Student: How does a binder hold a site where hydrophobic side chains and prolines lie among charged residues? The target is a bacterial DUF4242 domain-containing protein: MAKFLIVHQVGKELTLEATKPIAKAVKANHSVDAYWIRSWYVREEGKLYCEWDAKDAESIRRVIDKAAPDFPTEGIYKLDDEFMINSESFR

The starting design is a 66-residue minibinder: SSMSVEELKREFAAVGVGERGYSASLAKYFREAEQQQANGQEPDKDIVAALEFYLPIEQRRHREQQ

The predicted pose of the binder on its target:
């Protein structure tokens, strides 16, 4: 399993109401190979950033294709395990 | 101030996304909203909001294909 960042170009008009059924569908379609963790919306850029744990990008695509095939996806990026740093590790 | 389910269906159809062309998720959203109406209830506002989010995406796709 690796950490992934997914970028969706969703525009500036996304609402929490619209995200609820989409998020529920993503959770319902989780697999042992792809699991959505959390998201951040940067409204001024029209972008939704999603953190996933997954085997590979294709496993994420399969979940998205089932749960939200129409949801715009800009890219799926594998994160480097060795370069995941936390401020709590530094004093 | 949200769109009705009937208005949404017409607007999707106007951009080439009729009932035969719905993705599995769009089909599910319309089915759930229509079932709520058949039960005498207002459509779930979150379902309507999701459909309202997708509509301009399909409208843009349609314009770019013109």
């Amino acid at each position: 399993m690796a950490k992934f960042l997914i970028v969706h170009q969703v525009g500036k008009e996304l609402t929490l109401e619209a995200t609820k059924p989409i998020a529920k569908a993503v959770k319902a379609n989780h697999s042992v190979d792809a699991y959505w963790i959390r998201s951040w919306y940067v409204r001024e850029e029209g972008k939704l950033y999603c953190e996933w744990d997954a085997k590979d990008a294709e496993s994420i695509r399969r979940v998205i294709d089932k749960a939200a095939p129409d949801f715009p996806t800009e890219g799926i990026y594998k994160l480097d395990d060795e370069f995941m740093i936390n401020s709590e590790s530094f004093r | 101030s949200s769109m009705s389910v009937e208005e949404l269906k017409r607007e999707f159809a106007a951009v080439g996304v009729g009932e035969r062309g719905y993705s599995a998720s769009l089909a599910k959203y319309f089915r759930e909203a229509e079932q709520q109406q058949a039960n005498g209830q207002e459509p779930d506002k979150d379902i309507v909001a999701a459909l309202e989010f997708y509509l301009p995406i399909e409208q843009r796709r349609h314009r770019e294909q013109q």

Tutor: It has to cover nonpolar surface while leaving charged groups access to water or a polar partner. Every structure and binding outcome here is computed, not measured. Each variant is compared with the parent sequence, the best design so far.

Student: In binder helix 2, S25 rests on target P69, L26 grazes target D70, and Y29 lies against target P21. In which direction do S25Y, L26N and Y29V push binding?

Tutor: Sharply downward, by prediction. No reliable bound arrangement emerges. Crowding at 25 or lost packing at 29 could be responsible, but the edits cannot be separated.

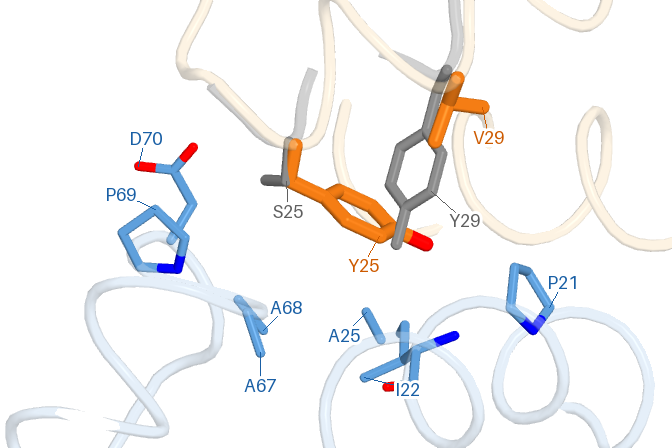
S25Y and Y29V near target P21 and P69, with old side chains gray, new ones orange and target residues blue. Here and below, any dashes link polar atoms that lie close in one sampled model; only those that persist from model to model count as bonds in the text.

Student: Binder A24 and Q41 have no steady target contact, while E58, in helix 3, sits near target D70. Suppose A24S, Q41E and E58L are introduced. What happens?

Tutor: Predicted binding improves, and this becomes the parent sequence. L58 packs against target D70, binder R61 gains a salt bridge and a backbone hydrogen bond there, and binder A50 meets target A18. Relief of repulsion between two acids plausibly helps, though no edit is isolated.

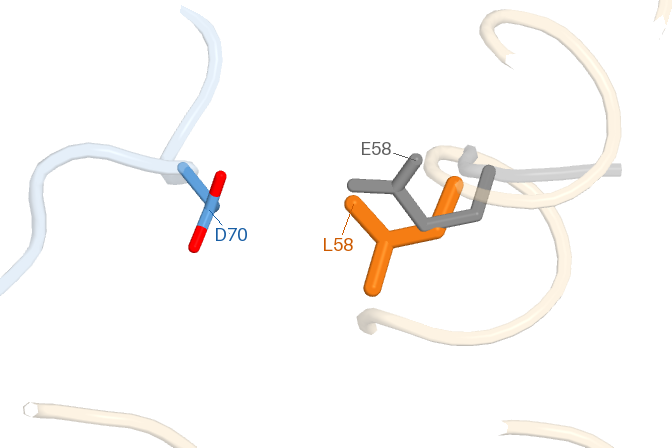
E58L beside target D70.

Student: In helix 3, F53 covers target V10, L14, F71 and P72, and L58 touches target D70. What is the effect of F53Y with L58F?

Tutor: Neutral, as modelled, so neither is kept. Y53 hydrogen-bonds to the target V10 backbone and trades P72 for A18, while F58 still touches D70. Binder R61 loses its salt bridge, so gains and losses may cancel.

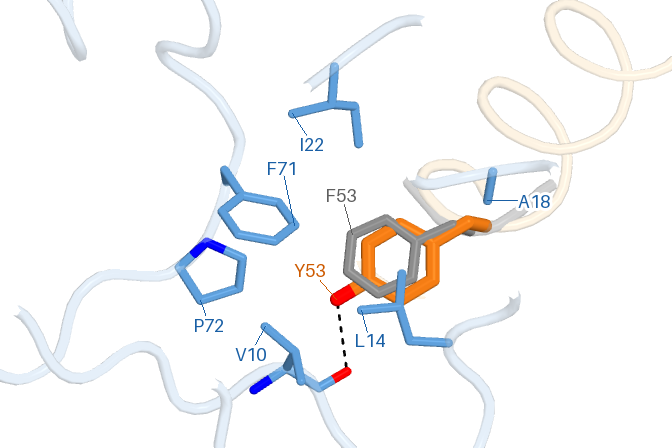
F53Y among target V10, L14, A18, F71 and P72.

Student: On the same helix, I47 touches target P21, A50 target A18, and Y54 target I22, D70 and F71. Do I47F, A50I and Y54K make a stronger or weaker candidate?

Tutor: Far weaker, the prediction says, with no dependable placement on the target. Added bulk and a charge facing nonpolar surface are both possible causes.

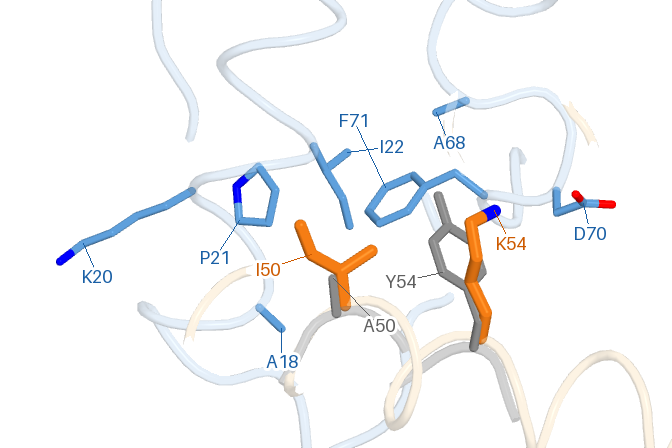
Y54K and A50I laid onto the parent sequence's pose, near target A18, I22 and F71.

Student: Would A50V alone, at that contact with target A18, hurt the binder's grip?

Tutor: No, binding is expected to hold steady, and alanine stays. Valine also reaches target P21 and I22, but binder F53 loses target P72. There seems to be room for a small branch, without net benefit.

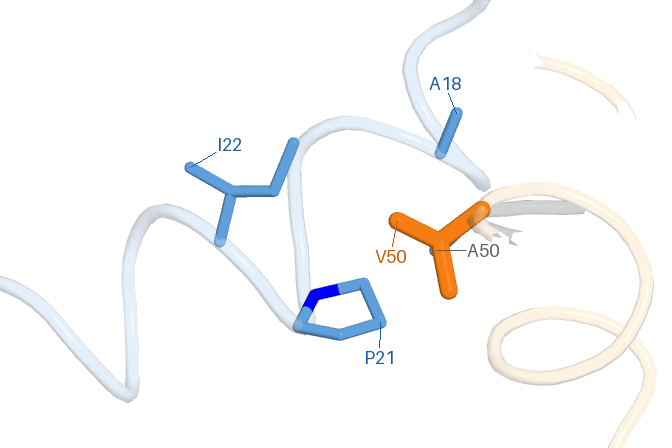
A50V facing target A18, P21 and I22.

Student: Binder Y29 meets target P21, and A49, in helix 3, meets target E17 and A18. Which way do Y29M and A49V push binding?

Tutor: Steeply downward, as computed. Both positions keep their partners, so the contacts do not readily explain the drop. Position 29 may prefer a ring, or 49 a small side chain.

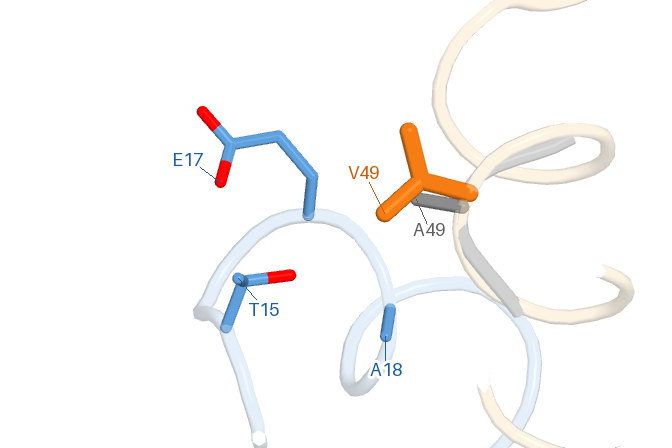
A49V near target T15, E17 and A18.

Student: Binder S25 skims target A67 through P69, while F53 and Y54 cover the patch around target F71. Suppose S25T, F53W and Y54W go in?

Tutor: Predicted binding weakens greatly. T25 and W53 hydrogen-bond to the target backbone, but W53 loses target P72, and W54 loses target D70 and F71. The larger rings may fit poorly despite the new bonds.

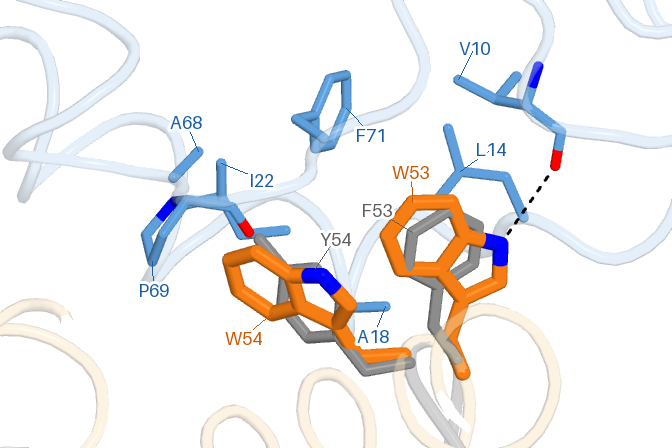
F53W and Y54W near target V10, L14, I22 and F71.

Student: Binder Y29 still touches target P21, and P56, in helix 3, has no steady partner. What is the effect of Y29F with P56M?

Tutor: Positive, by prediction, and both join the parent sequence. F29 spans target P21 and I22, M56 reaches target E13, and binder R60 bonds to the target Q9 backbone, although binder R61 loses its salt bridge. Shedding a hydroxyl may suit the nonpolar patch, and replacing proline may regularize the helix. Either could contribute.

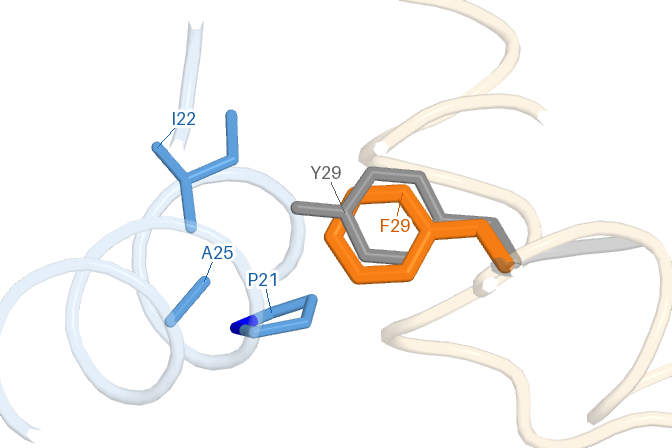
Y29F beside target P21 and I22.

Student: Binder L26 grazes target D70, and R60 has that bond to target Q9. Is the variant with L26K and R60N stronger or weaker?

Tutor: Much weaker, as modelled. K26 forms a salt bridge with target D70, but binder S23 loses its hydrogen bond there, and N60 holds no target residue. The new charge pair apparently cannot repay the losses.

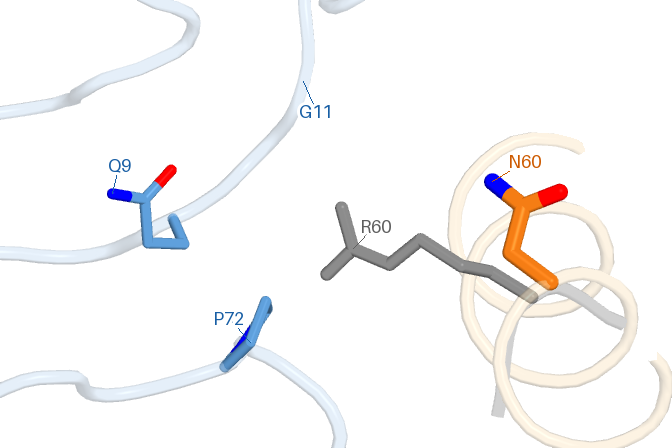
R60N near target Q9, G11 and P72.

Student: Binder Y54 lies against target I22, D70 and F71, and R61 bonds to the target D70 backbone. Would Y54A with R61D hurt the grip?

Tutor: Yes, predicted binding weakens severely, leaving no trustworthy complex. Removing the ring probably leaves a gap, and aspartate may repel target D70.

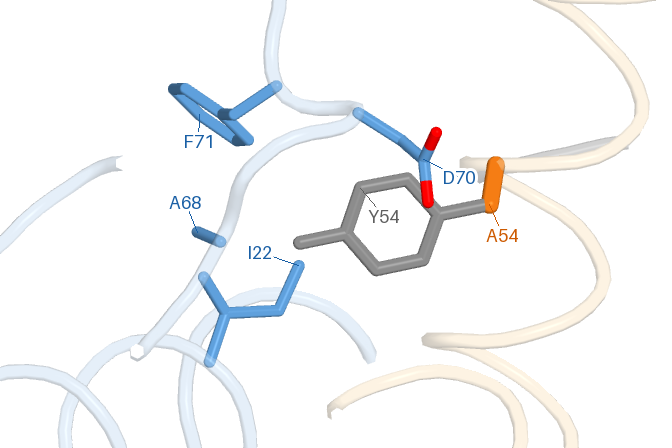
Y54A laid onto the parent sequence's pose, near target I22, D70 and F71.

Student: Binder N39, in helix 2, has no lasting target contact. In which direction does N39A push binding?

Tutor: Nowhere; the prediction stays about level, and the edit is not kept. Alanine makes no steady contact either, which probably explains it.

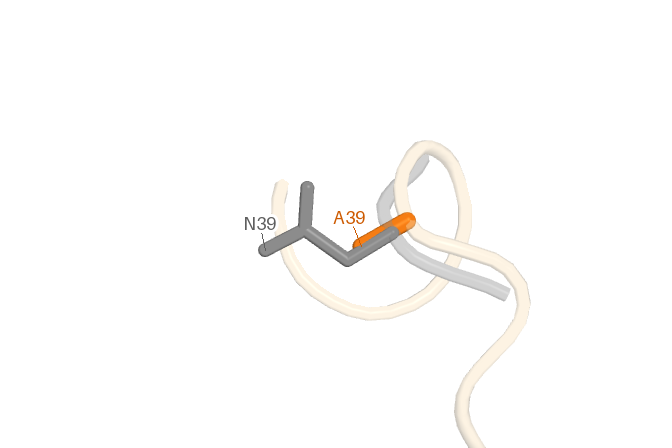
N39A, with no target residue close enough to draw.

Student: Binder L58 now only brushes target D70. Suppose L58H is introduced?

Tutor: Binding is predicted to improve, and H58 enters the parent sequence. It hydrogen-bonds to target D70, and binder L26 settles against that residue too. This single edit suggests that the aspartate favors a polar partner here over a marginal nonpolar contact.

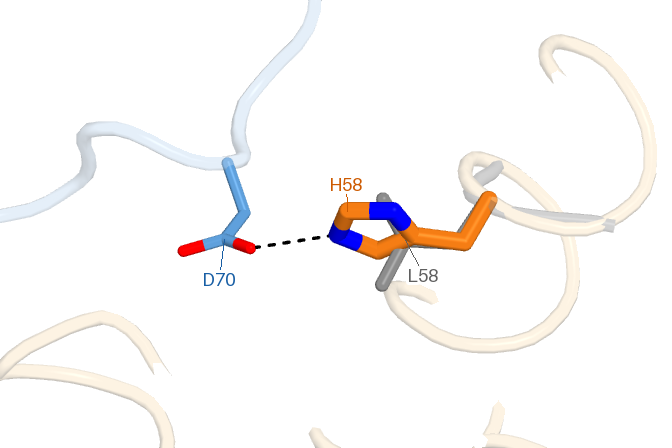
L58H beside target D70.

Student: Binder G21, in a loop, and Q37, in helix 2, lack steady partners, while L26 touches target D70. What do G21Q, L26I and Q37L do?

Tutor: Little, as computed, so the parent sequence stands. I26 keeps the contact and the others gain none, consistent with a conservative swap at the interface.

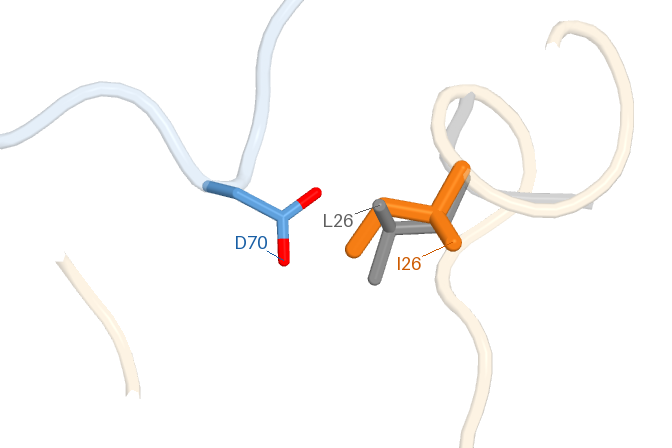
L26I beside target D70.

Student: Does Y54R alone, replacing the ring against target I22, D70 and F71, give a stronger or weaker candidate?

Tutor: Weaker, by prediction. Arginine forms a salt bridge with target D70 but gives up I22 and F71, and binder S23 and L26 lose their hold on D70. Nonpolar coverage seems worth more here than charge pairing.

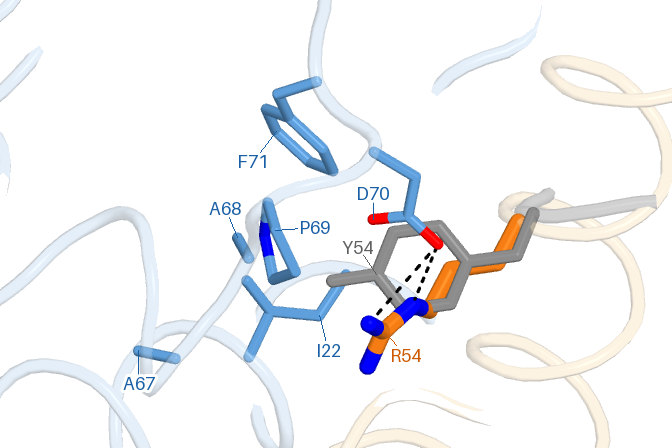
Y54R near target I22, D70 and F71.

Student: Binder S24 grazes target K66, D46 meets target E17 and P21, and A50 now touches target A18, P21 and I22. Would S24E, D46N and A50F hurt the grip?

Tutor: Yes, modelled binding falls a long way. E24 has no steady contact, N46 adds target K20, and F50 keeps alanine's partners. Binder S23, L26 and F29 each lose a contact, so the large ring may wedge that side away, though the other edits could matter.

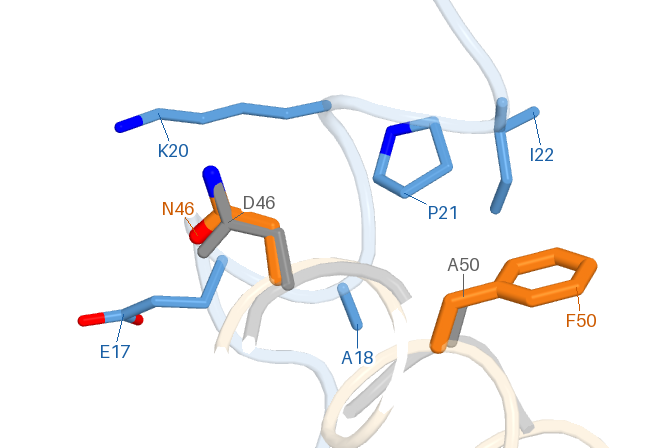
D46N and A50F near target E17, A18, K20, P21 and I22.

Student: Binder N39 still has no target partner. With H58 present, which way does N39A push binding?

Tutor: Neither way appreciably, the prediction says, and asparagine remains. The contacts are unchanged, as fits a position outside the interface.

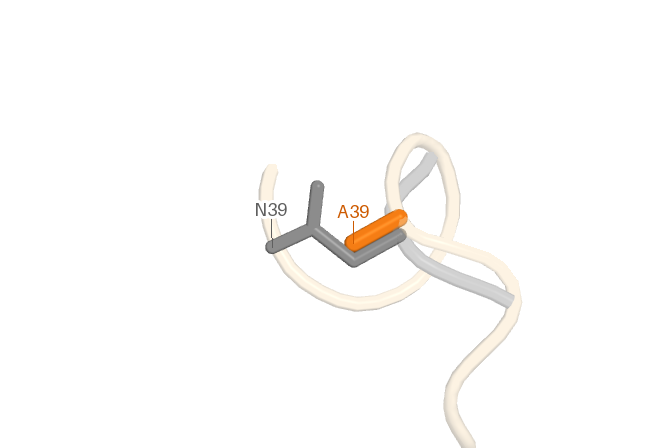
N39A, without any target residue near enough to show.

Student: Binder L26 touches target D70, A33 in helix 2 has no steady contact, and M56 meets target E13. Suppose L26P, A33I and M56R are introduced?

Tutor: Binding is expected to weaken. R56 gains a salt bridge and a backbone hydrogen bond with target E13. P26 still touches target D70, whose hydrogen bonding shifts from binder S23 to S25. Proline may distort helix 2, but its share is uncertain.

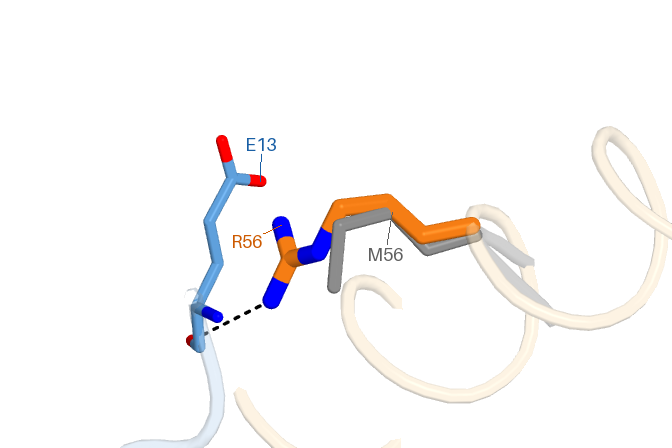
M56R beside target E13.

Student: Binder A50 sits against target A18, P21 and I22. What is the effect of A50T?

Tutor: Neutral, as predicted, so it is not carried forward. Threonine bonds to the target A18 backbone, but binder L26, F29 and I47 lose packing, perhaps offsetting the gain.

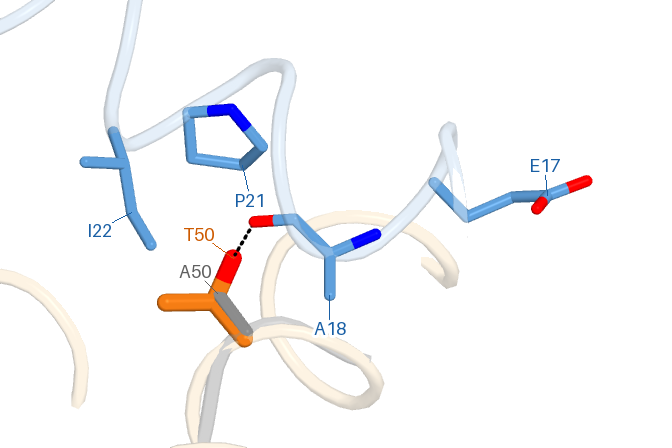
A50T facing target A18, P21 and I22.

Student: Binder Y54 covers target I22, D70 and F71, and R60 bonds to the target Q9 backbone. Do Y54P and R60Y make a stronger or weaker candidate?

Tutor: Far weaker, as computed, with no convincing bound structure. Proline removes the ring and probably disturbs helix 3, while tyrosine may not replace arginine's bond.

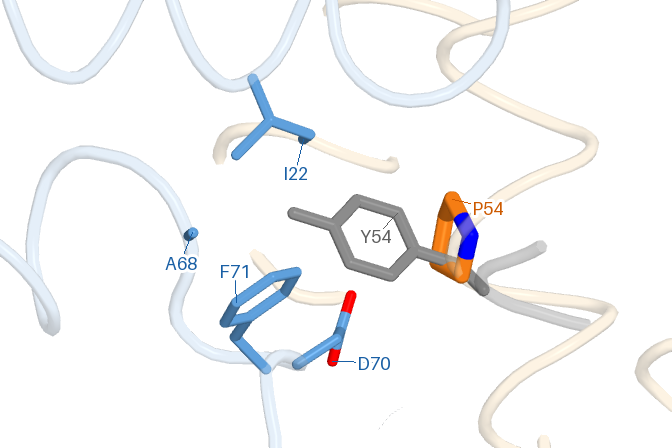
Y54P near target I22, D70 and F71.

Student: Which design is best overall?

Tutor: The one carrying A24S, Y29F, Q41E, P56M and E58H, the last by way of leucine. It is predicted to bind far better than the start, with a confidently modelled interface: SSMSVEELKREFAAVGVGERGYSSSLAKFFREAEQQQANGEEPDKDIVAALEFYLMIHQRRHREQQ

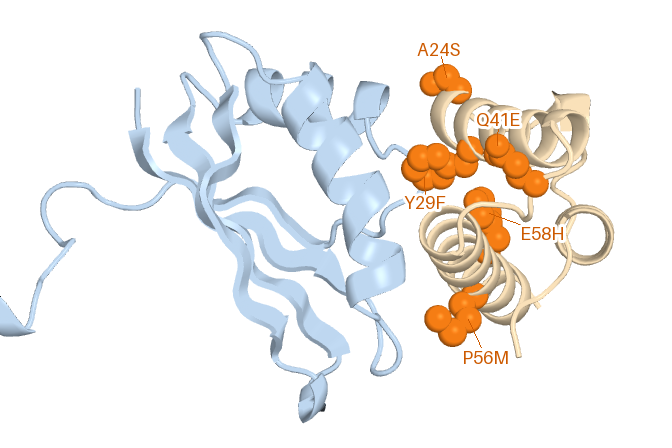
The final complex, with the target pale blue, the binder pale orange and side chains that differ from the start as orange spheres.

Student: What does this target want from a binder?

Tutor: The predictions favor an aromatic core: binder F53 on target V10, L14, F71 and P72, binder Y54 on target I22, D70 and F71, and binder F29 on target P21 and I22. Binder D46, I47, M56 and I57 extend the packing. Small binder residues at 49 and 50 suit the target helix, with valine or threonine tolerated at 50.

Around that core, they favor hydrogen-bond donors: binder S23 and H58 for target D70, supported by nonpolar binder L26, and binder R60 and R61 for the target backbone at Q9 and D70.

They disfavor trading the Y54 ring for a charge, even one that forms a salt bridge. Less certainly, since those edits come in groups, they argue against acids near target D70, oversized side chains in the core, and proline in the contacting helices.